Scientist: The target is a bacterial SRPBCC domain-containing protein: MEFFQTAQVKSSEEELQKKLTVANLDKWCATIEEVYEVHDDNSGRAYTIWGDFLIKRQLIVGGVRFSLPECPNMMAWTLTTGYDPAPEDIVVHCTIARKDQDEDFVESLYDFVDDWKAGLEKDF

The starting minibinder is: SPEEAEEAAKPPLRRVIRKRVRRLRELMAEIVEELDPPGEVQREWEREARRLEEVEEIVEELSAAELARALDRANAAYISKRAYRRRNR

Predicted starting complex, target first:
């Protein structure tokens, strides 16, 4: 399953890679309630609304990718630029494997990308 | 040591539980104002919030396992209410 939002904030690949780290995820997204352990820019642990997870970051073309390696649904999301018609806007893209059909969980993923949009538009 | 690891886990769990319970009350109030759910639903939500607040009142006395379970319950309640709002808007 895939979930998308666009944040109407001008940015670049370089800016996304500089400003978005595991340590500051709870600054940008309300769903990631508290990063309580930081290993480096690319690794840490957080309490999210789905539970306690290790979070990994990868630099990718266009921006950054975050993943939850311990998640049975293999949740991952990207924040990227470079997409027409607004290539400077930030696209939030979340994916899960289709292992869980719980309706409330699916709704929480719509809320997750909305929370990213709101956080980025407020303070990015 | 296992005992040191347990004690180290408690402060962030307590902090997140307090934050989630507060945000749950705020969310319930927002939904009541926006959507005016049936009275039976509002009473059920009030009982749910009260049970979580009772846990929060003794949060310093709970083991790390009890805190983790309380957080799971609070998160499930929060997710459920956000889902309710999204479906009924």
């Amino acid at each position: 399953m895939e979930f998308f939002q666009t944040a109407q904030v001008k940015s670049s690949e370089e800016e996304l890679q500089k400003k978005l780290t595991v340590a500051n995820l709870d600054k940008w997204c309300a769903t990631i309630e508290e990063v309580y352990e930081v290993h480096d820019d690319n690794s840490g642990r957080a309490y999210t609304i789905w539970g306690d997870f290790l979070i990994k970051r990868q630099l990718i073309v266009g921006g950054v990718r975050f993943s939850l390696p311990e998640c049975p649904n293999m949740m991952a999301w990207t924040l990227t630029t470079g997409y027409d018609p607004a290539p400077e806007d930030i696209v939030v893209h979340c994916t899960i494997a289709r292992k869980d059909q719980d309706e409330d969980f699916v709704e929480s993923l719509y809320d997750f990308v909305d929370d990213w949009k709101a956080g980025l538009e407020k303070d990015f | 040591s296992p005992e040191e690891a347990e004690e180290a886990a408690k402060p962030p769990l307590r902090r997140v539980i307090r934050k989630r319970v507060r945000r749950l009350r705020e969310l319930m109030a927002e939904i009541v104002e926006e959507l005016d759910p049936p009275g039976e639903v509002q009473r059920e939500w009030e009982r749910e919030a009260r049970r979580l607040e009772e846990v929060e009142e003794i949060v310093e006395e709970l083991s790390a396992a009890e805190l983790a379970r309380a957080l799971d319950r609070a998160n499930a309640a929060y997710i459920s209410k956000r889902a309710y709002r999204r479906r009924n808007r």

Colleague: The structures and outcomes here are all computed predictions, with no binding measured.

Scientist: What comes of swapping Leu71 to Val and Arg87 to Lys in the binder's third helix?

Colleague: The variant is predicted to bind far more weakly. Leu71 rests against the target's Tyr47, and the shorter Val loses that contact. Lys87 keeps the salt bridges to the target's Glu103 and Asp104, though it stops packing against Glu103, so lost packing is the likelier cause.

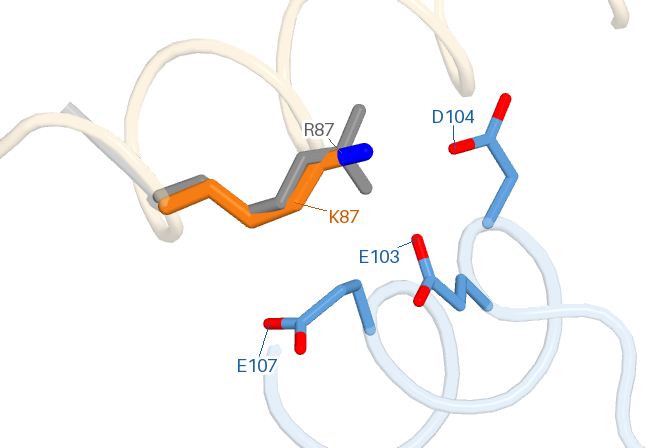
Arg87 to Lys, with the old side chain gray, the new one orange, and target Glu103, Asp104 and Glu107 blue. The close-ups each come from a single predicted structure, whose polar contacts are dashed; a bond that most other predictions lack is treated as absent in the text.

Scientist: And Val16 to Trp in the first helix, with Arg86 to Lys in the third?

Colleague: That is predicted to impair binding severely. Val16 originally nestles against the target's Glu33, Glu34 and Tyr47, while Arg86 pairs with its Glu107, Asp111 and Asp114. Trp may be too bulky and Lys too short, but the variant cannot be placed reliably.

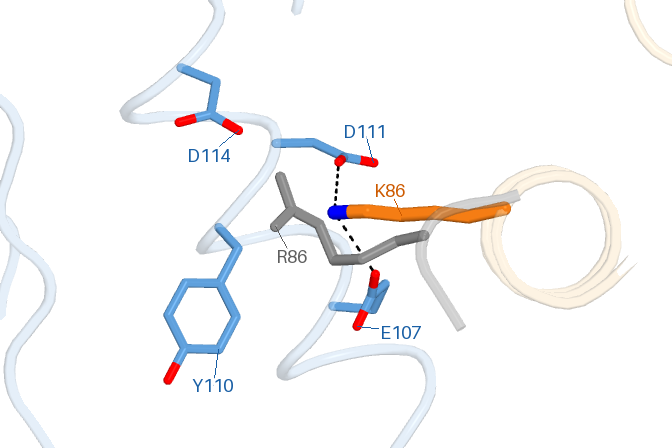
Arg86 to Lys, with target Glu107, Tyr110, Asp111 and Asp114.

Scientist: What about Leu13 to Arg and Ile79 to Gln?

Colleague: The pair is predicted to be very harmful. Both swaps put polar groups where hydrophobic ones meet the target, Leu13 at Tyr47 and Ile79 at Ile49. That may spoil the packing, though the new arrangement is uncertain.

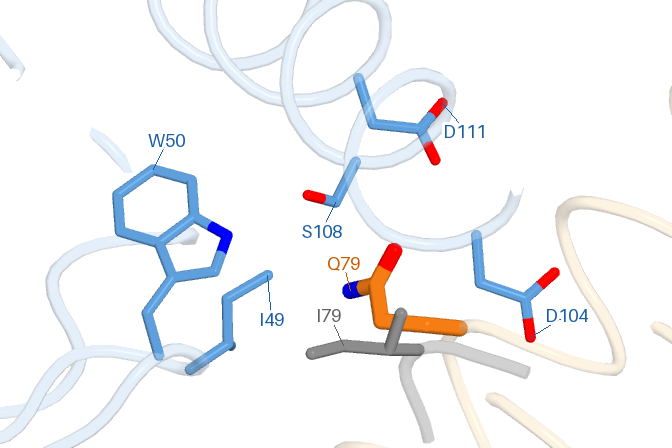
Ile79 to Gln, overlaid on the earlier design's pose, with target Ile49, Trp50 and Asp104.

Scientist: Leu13 to His, with Arg87 to Leu?

Colleague: Much weaker binding is predicted, with no dependable docking. His is more polar than the Leu that meets the target's Tyr47, and Leu87 cannot form salt bridges, so either could contribute.

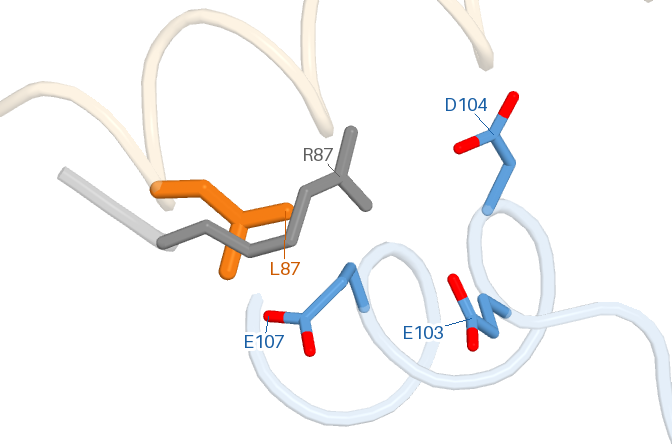
Arg87 to Leu, with target Glu103, Asp104 and Glu107.

Scientist: How do Arg15 to Met and Arg87 to Tyr fare?

Colleague: They are predicted to impair binding greatly. Arg15 pairs with the target's Glu34, so both swaps remove positive charges facing acidic residues. That is a plausible cause, although the binder's position is unresolved.

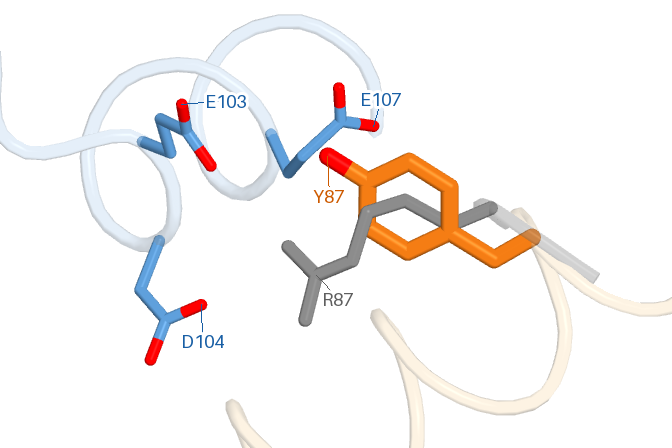
Arg87 to Tyr, with target Glu103, Asp104 and Glu107.

Scientist: What about Pro12 to Val and Ser80 to Lys?

Colleague: This variant is predicted to bind more tightly, replacing the start as the best design so far. Pro12 lies against the target's Tyr36, whereas Val also reaches Tyr47. Position 80 only grazes the target's Asp104 either way. Broader cover of the aromatic rings may explain the gain, but neither swap is tested alone.

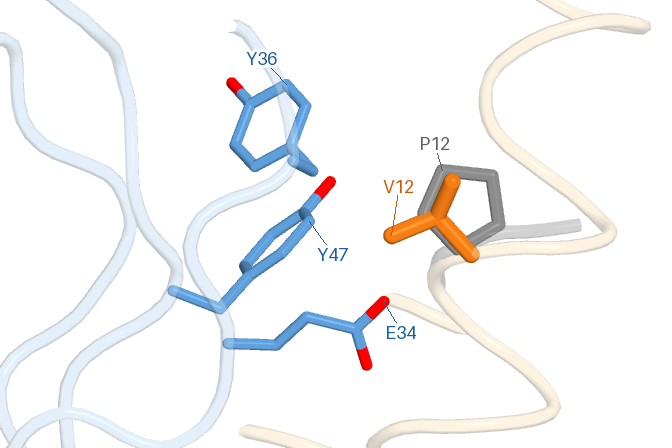
Pro12 to Val, with target Glu34, Tyr36 and Tyr47.

Scientist: With Val12 and Lys80 carried forward, what do Asn75 to Ser and Arg82 to Asp do?

Colleague: They are predicted to be very harmful. Arg82 forms salt bridges with the target's Asp111 and Asp115, while Asp puts a negative charge beside Asp111, probably repelling it. The smaller Ser75 also loses most of Asn's contact with the target's Ile49.

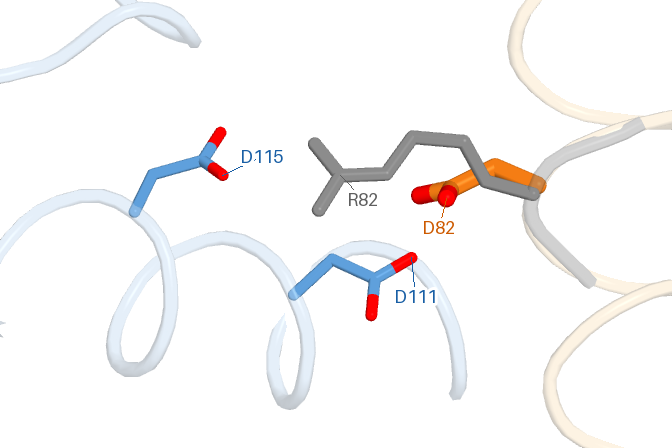
Arg82 to Asp, with target Asp111 and Asp115.

Scientist: Val16 to Asn and Arg23 to Gln, both in the first helix?

Colleague: Predicted binding is far weaker. Asn16 still meets the target's Tyr47 but leaves Glu33 and Glu34, suggesting a poorer fit than Val. Gln23 trades a salt bridge with the target's Glu33 for a hydrogen bond.

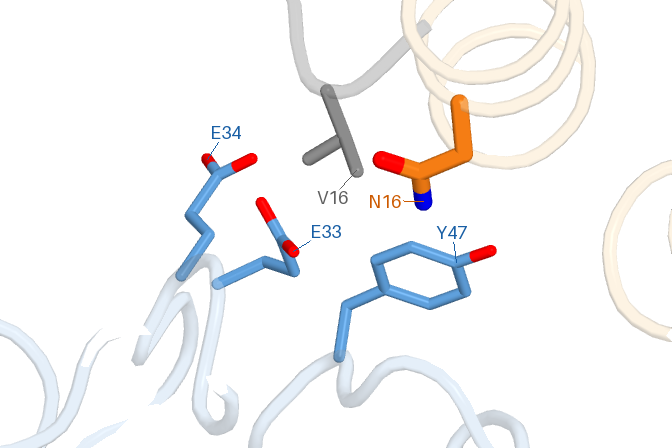
Val16 to Asn, with target Glu33, Glu34 and Tyr47.

Scientist: And Val16 to His with Arg20 to Gly?

Colleague: Together they are predicted to impair binding sharply. His16 sits against the target's Tyr36 and Tyr47, giving up Glu33 and Glu34. Gly20 loses the salt bridge to that same Glu33, and its flexibility may also loosen the helix.

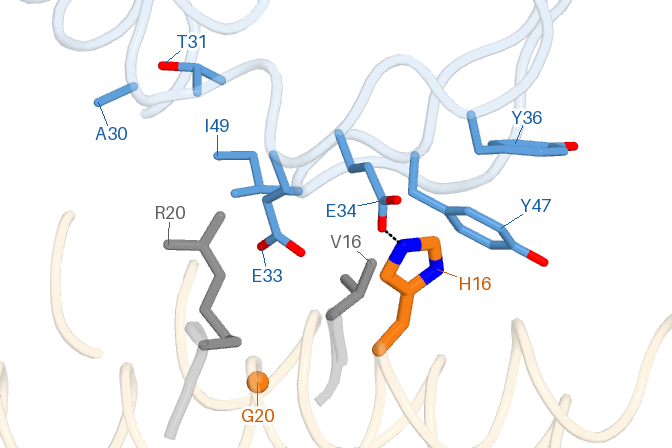
Val16 to His and Arg20 to Gly, with target Glu33, Glu34, Tyr36 and Tyr47.

Scientist: How about Arg14 to Gln and Arg23 to Gln?

Colleague: The variant is predicted to bind more weakly. Position 14 has no lasting target contact either way, but Gln23 loses the salt bridge to the target's Glu33, and the binder's Lys19 loses its own to Glu34. Less positive charge probably suits this acidic surface poorly.

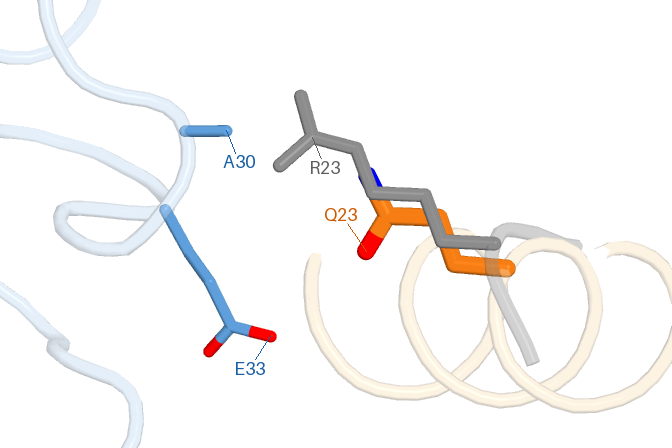
Arg23 to Gln, with target Ala30 and Glu33.

Scientist: Leu71 to Phe, with Arg86 to His?

Colleague: That is predicted to be very harmful. Phe71 keeps the target's Tyr47 and adds Glu33. However, His86 only touches and hydrogen-bonds to the target's Glu107, giving up Arg's salt bridges and its packing against Tyr110. Being shorter and mostly neutral, His seems ill suited to this acidic patch.

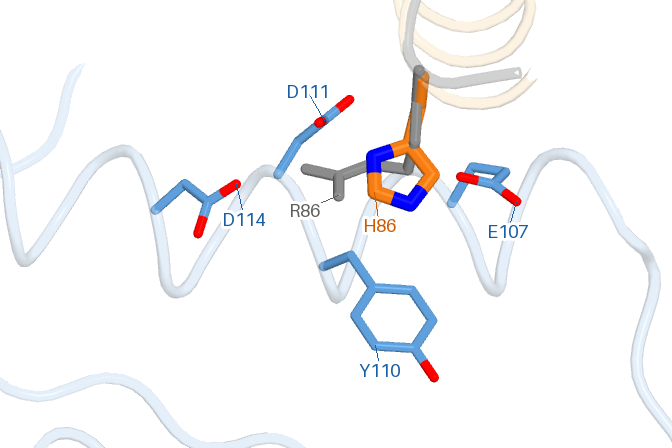
Arg86 to His, with target Glu107, Tyr110, Asp111 and Asp114.

Scientist: What happens with Arg23 to His and Leu71 to Ile?

Colleague: Binding is predicted to weaken greatly. His23 offers the target's Glu33 a hydrogen bond in place of a salt bridge. Ile71 loses the target's Tyr47, as Val does, suggesting that branching near the backbone fits badly here.

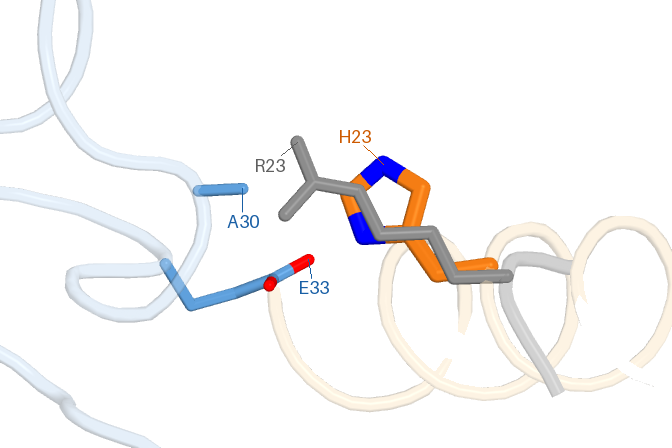
Arg23 to His, with target Ala30 and Glu33.

Scientist: And Leu13 to Met with Arg15 to Thr?

Colleague: These are predicted to impair binding severely. Met13 preserves contact with the target's Tyr47, while the short, neutral Thr15 loses both packing and charge pairing with its Glu34. That makes position 15 the likelier cause, without clearing Met.

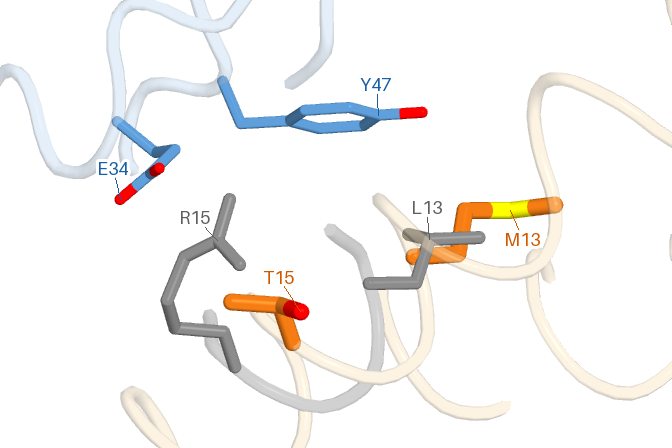
Leu13 to Met and Arg15 to Thr, with target Glu34 and Tyr47.

Scientist: Asn75 to Met and Ile79 to Val?

Colleague: The variant is predicted to bind much more weakly. Met75 keeps the target's Ile49 and adds Thr48, but Val79 retains only Ile49, losing Asp104 and Ser108. The shorter reach at 79 or the missing polar group at 75 could be responsible.

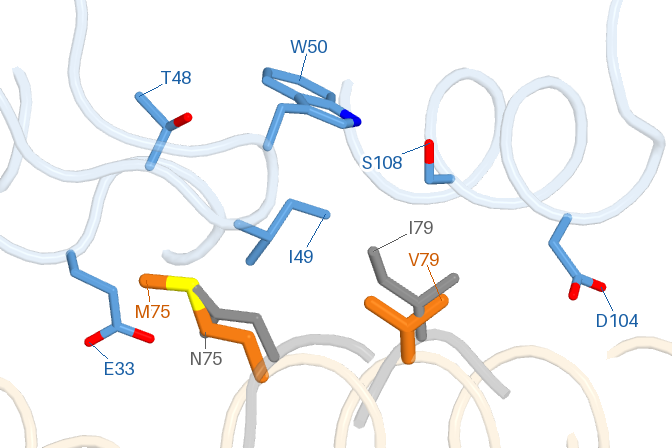
Asn75 to Met and Ile79 to Val, with target Thr48, Ile49, Asp104 and Ser108.

Scientist: How do Arg23 to Ser and Lys80 to Phe fare?

Colleague: They are predicted to be harmful. Ser23 loses the salt bridge to the target's Glu33, and Phe80, like Lys, hardly reaches its Asp104. Both remove positive charge, which may reduce the attraction.

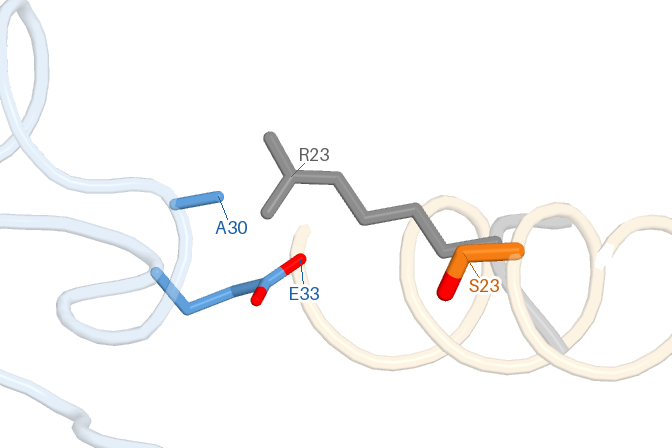
Arg23 to Ser, with target Ala30 and Glu33.

Scientist: What about Leu13 to Phe and Asn75 to Ser?

Colleague: Far weaker binding is predicted. Phe13 fails to keep Leu's contact with the target's Tyr47, so hydrophobicity alone seems insufficient there. Ser75 again only brushes the target's Ile49.

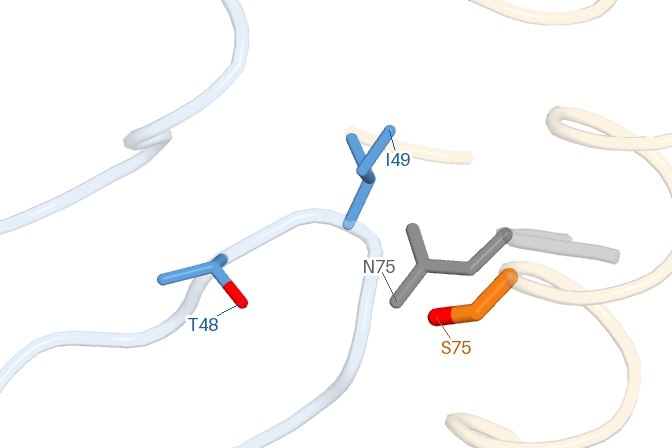
Asn75 to Ser, with target Thr48 and Ile49.

Scientist: And Arg20 to Met, with Val59 to Met in the second helix?

Colleague: The pair is predicted to improve binding, giving a new best design so far. Met20 lies against the target's Glu33 instead of forming a salt bridge. The binder's Lys19 gains a hydrogen bond to that residue's backbone, and its Asn75 bonds to the target's Glu33 and Thr48 backbone. These may outweigh the lost charge, though Met59 could contribute despite making no lasting target contact.

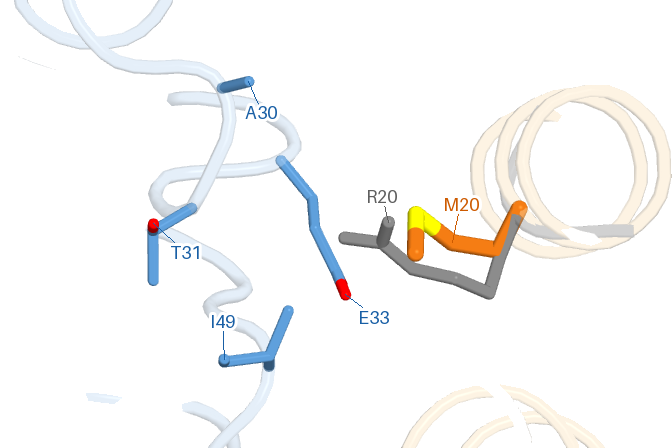
Arg20 to Met, with target Ala30, Thr31, Glu33 and Ile49.

Scientist: Keeping both methionines, what about Lys80 to Tyr and Arg82 to Lys?

Colleague: That is predicted to be very harmful. Position 80 still only skims the target's Asp104. Lys82 keeps the salt bridge to the target's Asp115 but loses the one to Asp111, suggesting that Arg's broad charged group matters.

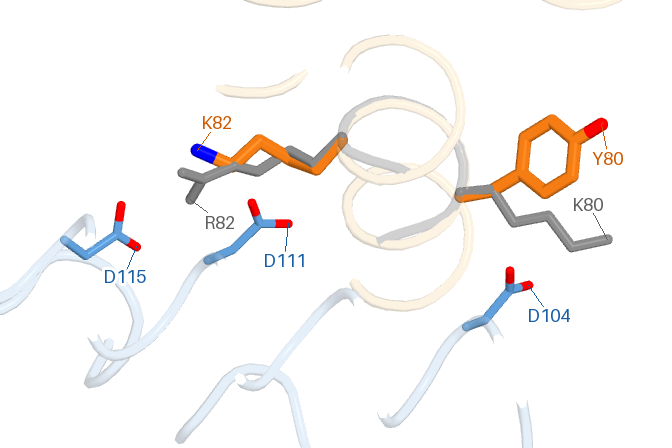
Arg82 to Lys and Lys80 to Tyr, with target Asp104, Asp111 and Asp115.

Scientist: Which design comes out best overall?

Colleague: The one combining Pro12 to Val, Arg20 to Met, Val59 to Met and Ser80 to Lys, predicted to bind far more tightly than the start: SPEEAEEAAKPVLRRVIRKMVRRLRELMAEIVEELDPPGEVQREWEREARRLEEVEEIMEELSAAELARALDRANAAYIKKRAYRRRNR

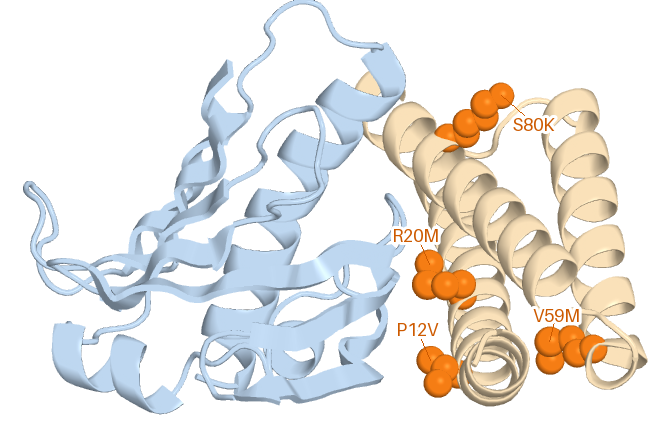
The final complex, with the target pale blue, the binder pale orange, and side chains changed from the start as orange spheres.

Scientist: So what does this target want from a binder?

Colleague: The predictions favor closely fitting aliphatic side chains flanked by positive charge, although paired swaps leave individual effects uncertain. The binder's Val12, Leu13, Val16 and Leu71 gather around the target's Tyr47, while its Asn75 and Ile79 cover the target's loop residue Ile49, with Asn adding hydrogen bonds.

Along the target's strand, Glu34 pairs with the binder's Arg15 and Lys19, and Glu33 accepts packing from its Met20. The binder's Arg23 ends up bonding to the target's Ala30 backbone. Facing the acidic target helix, from Glu103 to Asp115, the predictions favor arginines at binder positions 82, 86 and 87. They disfavor neutralizing or reversing those charges, or even substituting Lys, as well as putting polar, aromatic or shorter side chains at 13, 16, 71 and 79 wherever these are tried.